Side-chain changes in a nanobody modelled against a Cellvibrionaceae globin

The surface covered by the binder is a mostly helical face of a globin from Cellvibrionaceae, where aliphatic and aromatic side chains lie among polar residues and short loops. The binder is a 116-residue nanobody that reaches this face with all three complementarity-determining regions (CDRs) and part of its framework. All structures and outcomes described here are computational predictions, not measurements.

Target sequence: MSHTKSQKMEEILELAANALGDITSLVLREFYQRCPEAKEMFSNLSYGNSTNLEASMVDAALYCMMNWIDRPLDVTSKLENAVPLHDYWNVPVEYCVKFQRAVFDVIKRAIEDQELHEFLGEIQQELVSTIENVSKVES

Starting nanobody sequence: QVQLQESGGGLVQAGGSLRLSCAASGNTDSIVFMGWYRQAPGKEREFVAGIMGGVPKYADSVKGRFTISRDNAKNTVYLQMNSLKPEDTAVYYCAALRSLFTDFYWGQGTQVTVSS

Residues are numbered sequentially along each chain, without an antibody numbering scheme. Every change is made in the nanobody, and globin residues are marked as the target's. Each trial is built on and compared with the parent sequence, meaning the best design up to that point.

Trial 1 makes the changes M52L/G53Y in CDR2. M52 rests against target L45 and W89 and forms a backbone hydrogen bond with W89, while G53 only grazes target N44, L45 and Y47. The variant ranks worse and is not kept. It has no reliable modelled placement, so its contacts cannot be read. A branched leucine may fit less well than flexible methionine, or tyrosine may be too large for the glycine site.

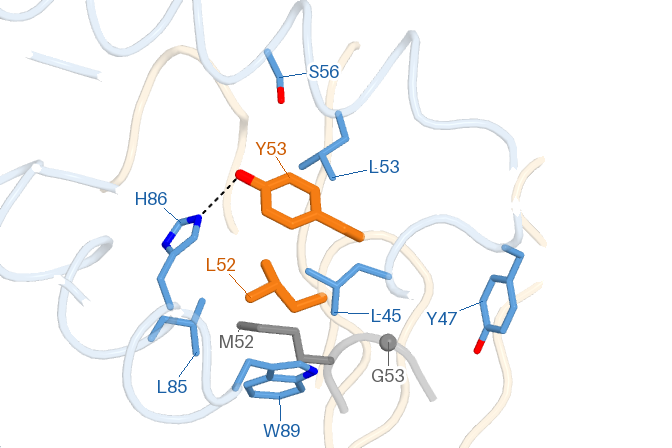
M52L/G53Y near target L45, Y47 and W89, with old side chains in gray, new ones in orange and target residues in blue. The close-ups each come from a single predicted structure, whose polar contacts are dashed; the text counts only contacts that most of the models share.

Trial 2 combines F33L in CDR1 with S99K/F101Y in CDR3. F33 lies against target L85 and W89, S99 against target S56 and M57, and F101 among target A60, A61, C96 and F99. The combination is predicted to weaken binding greatly, and no dependable pose emerges. Tyrosine would bring a hydroxyl into a nonpolar pocket, but the smaller residue at 33 or the long, charged lysine could also be responsible.

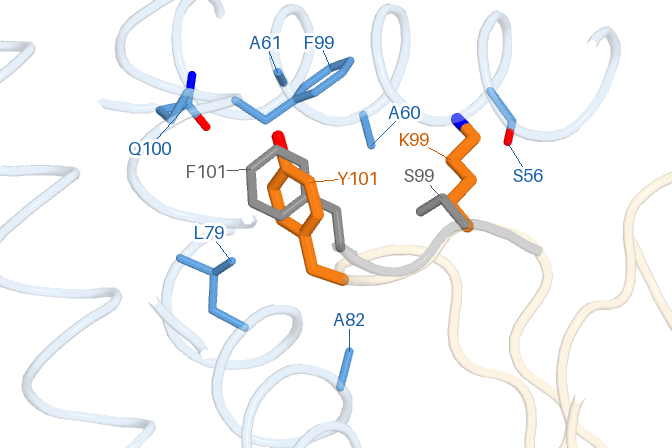
F101Y and S99K with target S56, A60, A61 and F99.

Trial 3 introduces G53F/S99Y/F101Q. G53 sits at the edge of target N44, L45 and Y47, S99 meets target S56 and M57, and F101 occupies the pocket by target C96 and F99. This set is computed to be strongly unfavorable, with the binder's position left uncertain. Two small residues become bulky while a hydrophobic ring becomes a polar amide, so both crowding and lost packing are plausible.

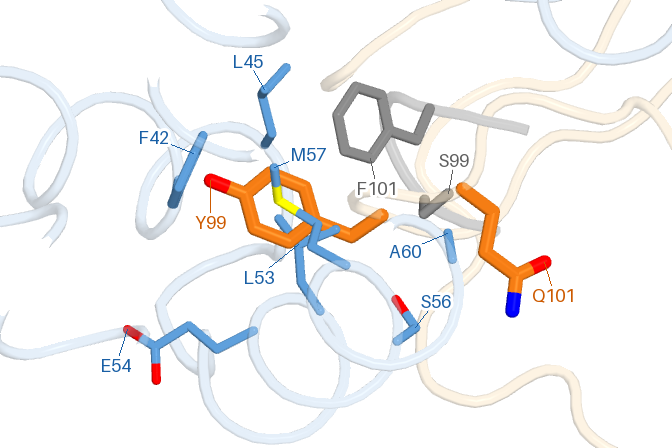
F101Q and S99Y, overlaid on the parent pose, with target F42, S56, M57 and A60.

Trial 4 tests S99G/L100F in CDR3. S99 contacts target S56 and M57, and L100 contacts target F42, L45 and M57 while its backbone hydrogen-bonds to target H86. The ranking is essentially unchanged, and the parent sequence stays. F100 preserves the leucine's interactions and extends to target L53 and the H86 side of the site. G99 only brushes the target, and binder L97 loses contact with target A82. Gains and losses may offset one another, but the site evidently has room for a ring at 100.

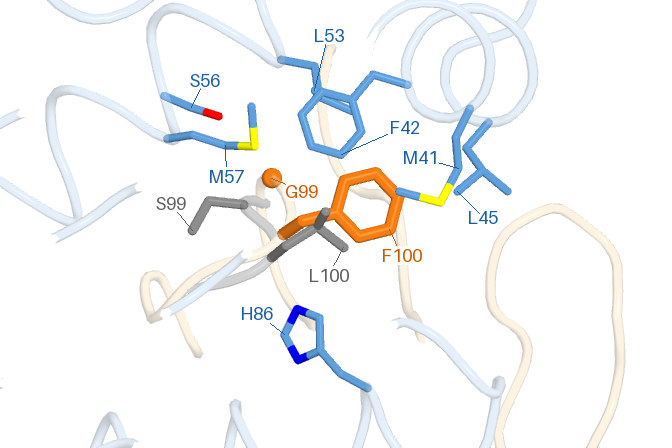
L100F and S99G with target F42, L45, L53, M57 and H86.

Trial 5 pairs D29S in CDR1 with M52D in CDR2. D29 touches target N52, and M52 lies between target L45 and W89. The pair ranks far worse and yields no trustworthy complex. A likely explanation is the cost of placing a short, charged aspartate against leucine and tryptophan, although a contribution from D29S cannot be excluded.

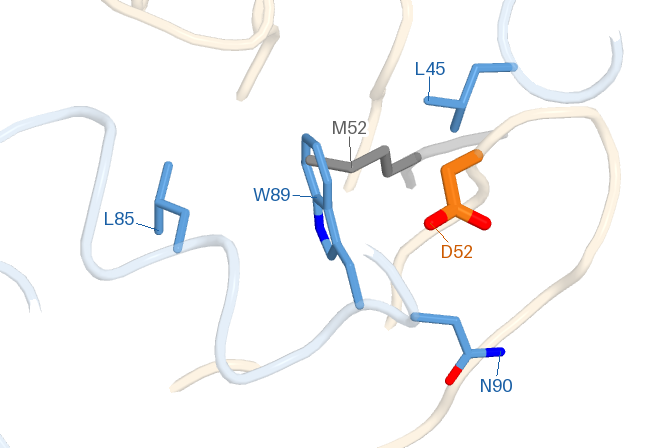
M52D with target L45, L85 and W89.

Trial 6 replaces two CDR2 glycines through G50Y/G54D. G50 is in marginal contact with target W89, and the backbone of G54 hydrogen-bonds to target Y47. Predicted binding weakens sharply, and the variant cannot be placed with confidence. Glycine permits close approach and unusual backbone angles, so either side chain might disturb the loop.

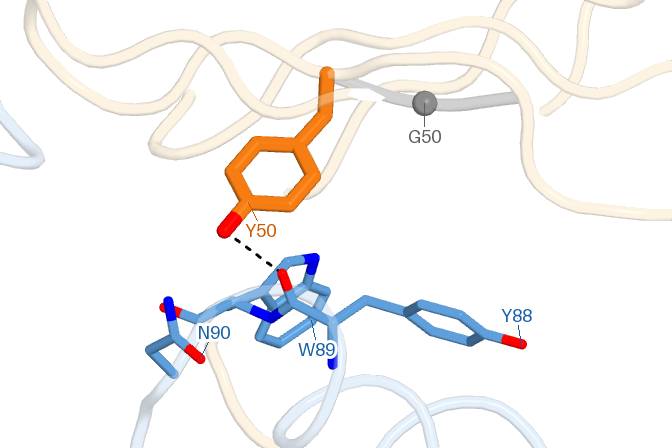
G50Y with target Y88, W89 and N90.

Trial 7 applies I51A/F101W. I51 of CDR2 scarcely reaches target W89, whereas F101 is surrounded by target A60, A61, C96 and F99. The computed effect is about neutral, and neither change is retained. A51 remains peripheral. W101 keeps target C96 and F99 but exchanges the two alanines for target F42, M57 and Y95. The pocket thus appears able to hold a larger, mostly nonpolar ring, with no evident advantage in this pairing.

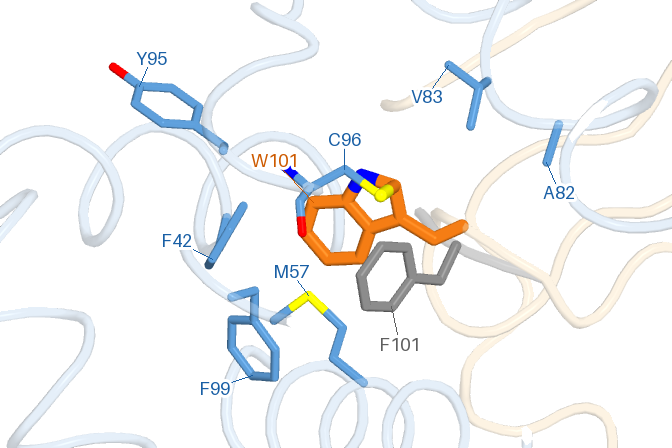
F101W with target F42, M57, Y95, C96 and F99.

Trial 8 brings together Y58F in CDR2 and L100V in CDR3. Y58 makes slight contact with target Y88, and L100 sits against target F42, L45 and M57, with a backbone hydrogen bond to target H86. These changes are predicted to strengthen binding, and both enter the parent sequence. F58 has no consistent target contact, while V100 keeps the leucine's partners and adds target L53. Binder S30 and S99 gain hydrogen bonds to target S56, and binder L97 meets target L85. Binder D29 and S30 lose packing against target N52, as does binder V32 against target L45. The benefit may come from a small resettling of the loops, and it cannot be assigned to either change alone.

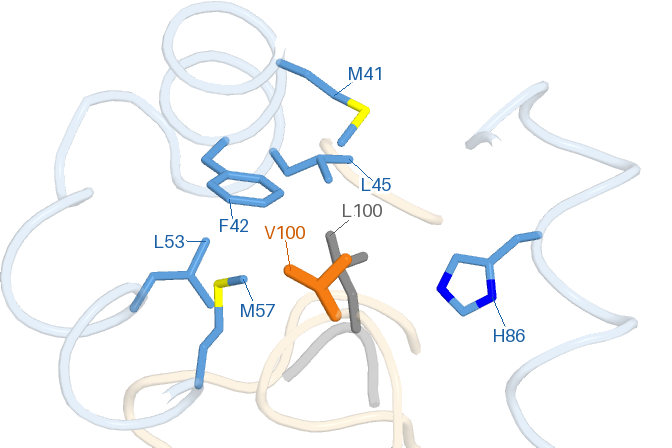
L100V with target F42, L45, L53, M57 and H86.

Trial 9 alters neighboring CDR3 residues with R98W/S99G. R98 only skims target S56, while S99 now hydrogen-bonds to S56, including its backbone, and touches target M57. The result is computed to be highly unfavorable, without a well-defined pose. Because S99G was accommodated in trial 4, suspicion falls on the bulky tryptophan or the loss of arginine. The serine's hydrogen bonds may, however, matter more in this parent sequence.

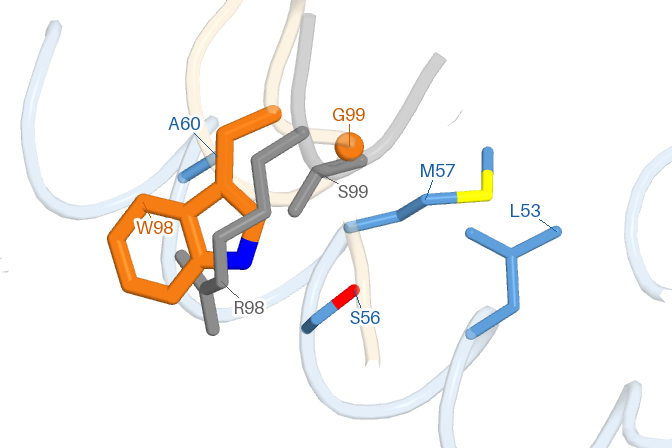
S99G and R98W, overlaid on the parent pose, with target L53, S56, M57 and A60.

Trial 10 examines V55I/V100F. V55 of CDR2 leans on target W89 and forms a backbone hydrogen bond with it, and V100 contacts target F42, L45, L53 and M57. The variant ranks worse, so the parent sequence is unchanged. I55 behaves as the valine did, and F100 keeps the backbone bond to target H86 but loses target L53. Binder S30 trades its hydrogen bond to target S56 for one to the backbone of target L53. Binder F47 and L97 lose target W89 and L85, respectively, while binder M52 gains a backbone bond to target W89 and binder F101 reaches target A61. These scattered shifts do not clearly explain the decline.

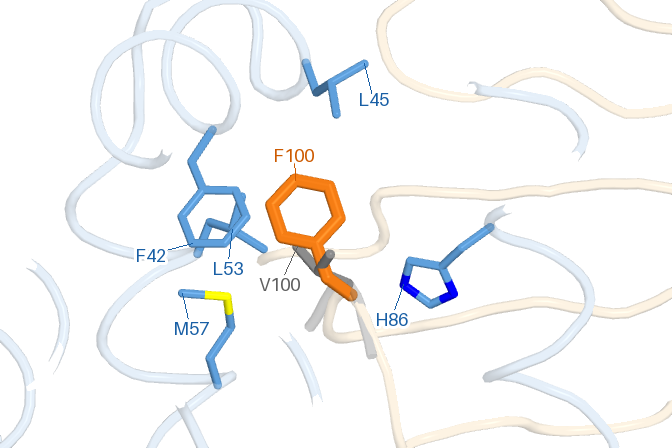
V100F with target F42, L45, L53, M57 and H86.

Trial 11 comprises S30R/F101H/F104L. S30 of CDR1 hydrogen-bonds to target S56 and the backbone of target N52, and touches target L53. F101 now lies among target F42, M57, Y95, C96 and F99, and F104 of CDR3 covers target N81 and A82, with a backbone hydrogen bond to target K78. A large loss of binding is predicted, and no credible placement is found. Histidine is probably too polar for the pocket, though a long arginine at 30 or the missing ring at 104 could also contribute.

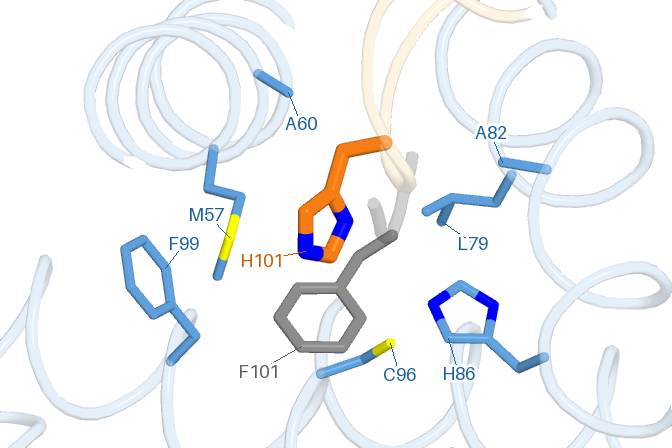
F101H with target M57, H86, C96 and F99.

Trial 12 makes two CDR1 changes, S30G/F33P. S30 interacts with target N52, L53 and S56, and F33 with target L85 and W89. This design ranks far below the parent sequence, and its pose is unresolved. Proline removes an aromatic contact and constrains the backbone, while glycine removes a hydrogen-bonding hydroxyl. Either might unsettle the loop.

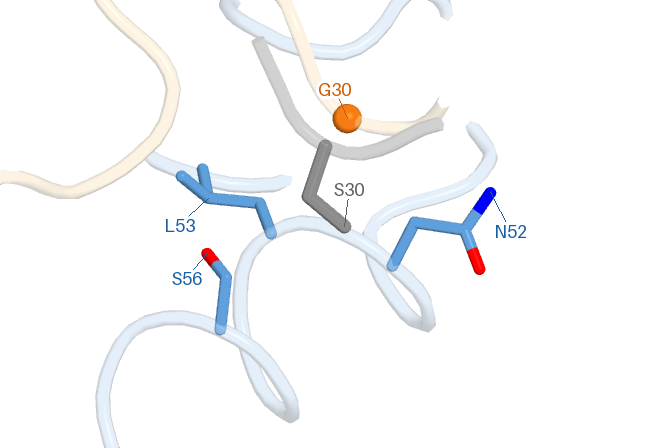
S30G with target N52, L53 and S56.

Trial 13 consists of F33L/L97V/F101Y. F33 contacts target L85 and W89, L97 of CDR3 also contacts target L85, and F101 fills the pocket lined by target F42, M57, Y95, C96 and F99. The changes are computed to be markedly unfavorable, again leaving no usable pose. F33L and F101Y also appeared in trial 2, which suggests that at least one of them is poorly tolerated but does not show which.

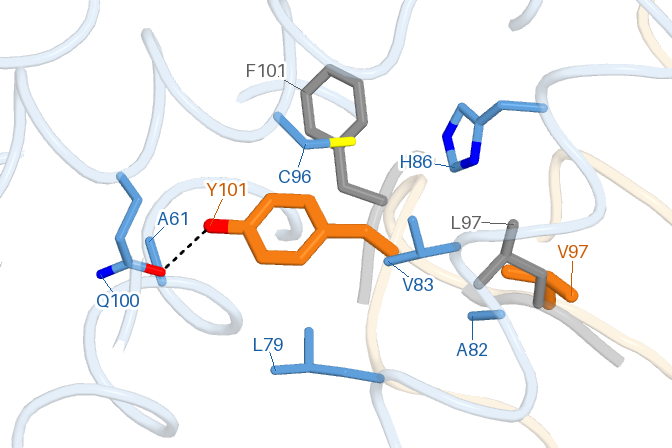
F101Y and L97V with target A61, L79, A82, H86 and C96.

Trial 14 joins G53M with F104A. G53 lightly touches target N44, L45 and Y47, and F104 rests on target N81 and A82 beside its backbone bond to target K78. The variant is predicted to bind much more weakly and has no settled orientation. Alanine would give up the ring's coverage of the helix, and methionine may crowd the CDR2 turn. Every replacement of G53 so far has accompanied a decline, though always alongside other changes.

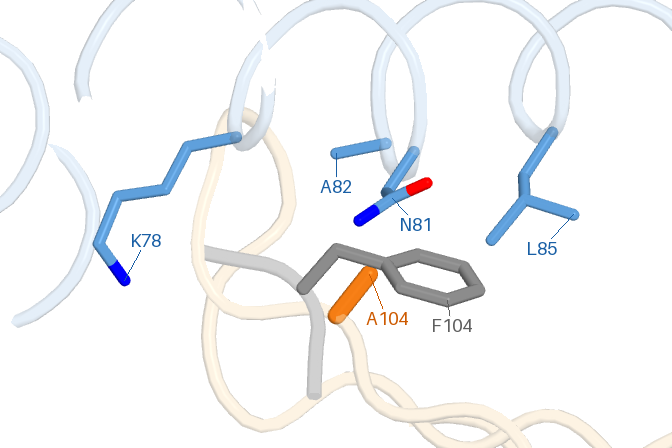
F104A with target K78, N81, A82 and L85.

Trial 15 introduces V100F/T102F in CDR3. V100 lies against target F42, L45, L53 and M57, and T102 against target C64 and L79. The pair is computed to be favorable and is carried into the parent sequence. F100 loses target L53 but adds packing with target M41, H86 and V91, keeping the backbone bond to H86. F102 retains the threonine's partners and extends to target A60, A61 and C96. Since F100 brought no improvement in trials 4 and 10, the likelier source is F102 filling nonpolar space that threonine left open, perhaps in cooperation with the neighboring rings.

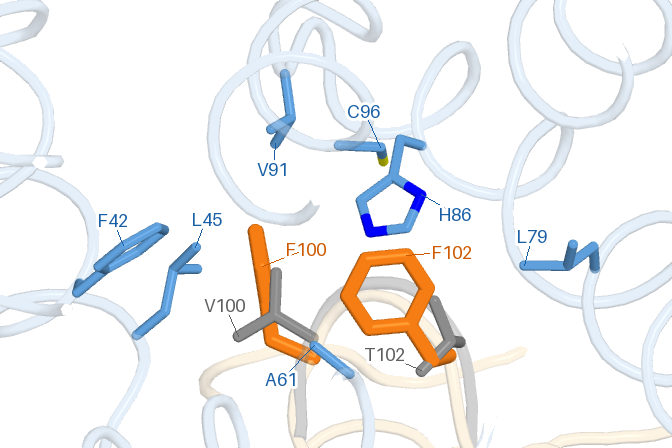
V100F/T102F with target F42, L45, A61, L79, H86 and C96.

Trial 16 tests S30T/V55I/S99G, one change in each CDR. S30 touches target L53 and hydrogen-bonds to the backbone of target N52, V55 contacts target W89, and S99 hydrogen-bonds to target S56. The variant ranks better, and all three changes are adopted. T30 nestles against target N52 and L53, I55 preserves the valine's interactions, and G99 makes only glancing contact. Binder D29 gains hydrogen bonds to target N49 and N52, and binder V32 moves from target L53 to S46. Binder F47 and M52 lose target W89 and L85, respectively. A reseated CDR1 may account for the gain, but V55I and S99G have both appeared in poorer variants, and no change is isolated.

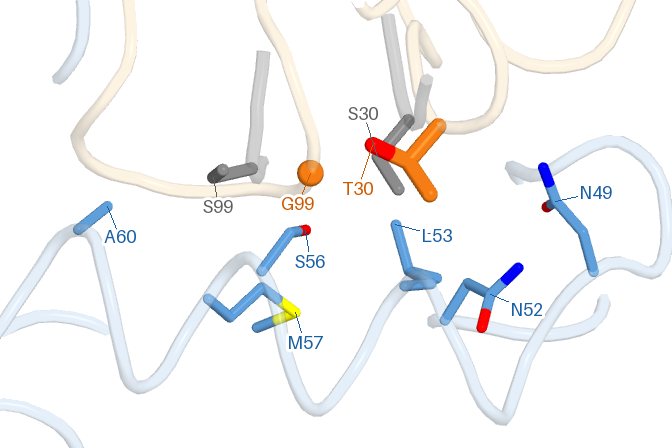
S30T and S99G with target N49, N52, L53, S56 and M57.

The best design overall is that of trial 16. It carries S30T/V55I/Y58F/S99G/L100F/T102F relative to the start, ranks far better than the starting sequence and has a confidently predicted interface.

Final nanobody sequence: QVQLQESGGGLVQAGGSLRLSCAASGNTDTIVFMGWYRQAPGKEREFVAGIMGGIPKFADSVKGRFTISRDNAKNTVYLQMNSLKPEDTAVYYCAALRGFFFDFYWGQGTQVTVSS

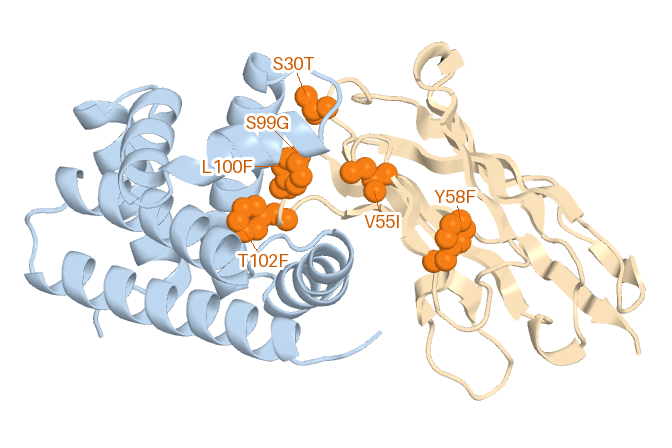
The final complex, with the target in pale blue, the binder in pale orange and side chains that differ from the start as orange spheres.

For this target, the predictions favor a hydrophobic CDR3 core at binder positions 100 to 102. F100 covers target F42, L45, L53 and M57, although leucine and valine also fit there. F101 reaches target Y95, C96 and F99 and, in the final model, supplies the backbone hydrogen bond to target H86. F102 fills the space by target A60, A61, C64 and L79. Next to this core, binder D103 forms a salt bridge with target K78, and the ring of binder F104 spans target N81, A82 and L85.

The favored designs also surround target L85, Y88 and W89 with binder F33, F47, M52, I55 and K57, a largely nonpolar set. They keep glycines in CDR2, where the backbones of G53 and G54 hydrogen-bond to target L45 and Y47, and small residues at 29, 30 and 99 along the stretch from target N49 to S56. The predictions argue against polar side chains at 101, aspartate at 52, replacement of the CDR2 glycines, bulky residues at 99, tryptophan at 98, and loss of the rings at 33 and 104. Each of these cautions rests on combined changes, so none is established individually.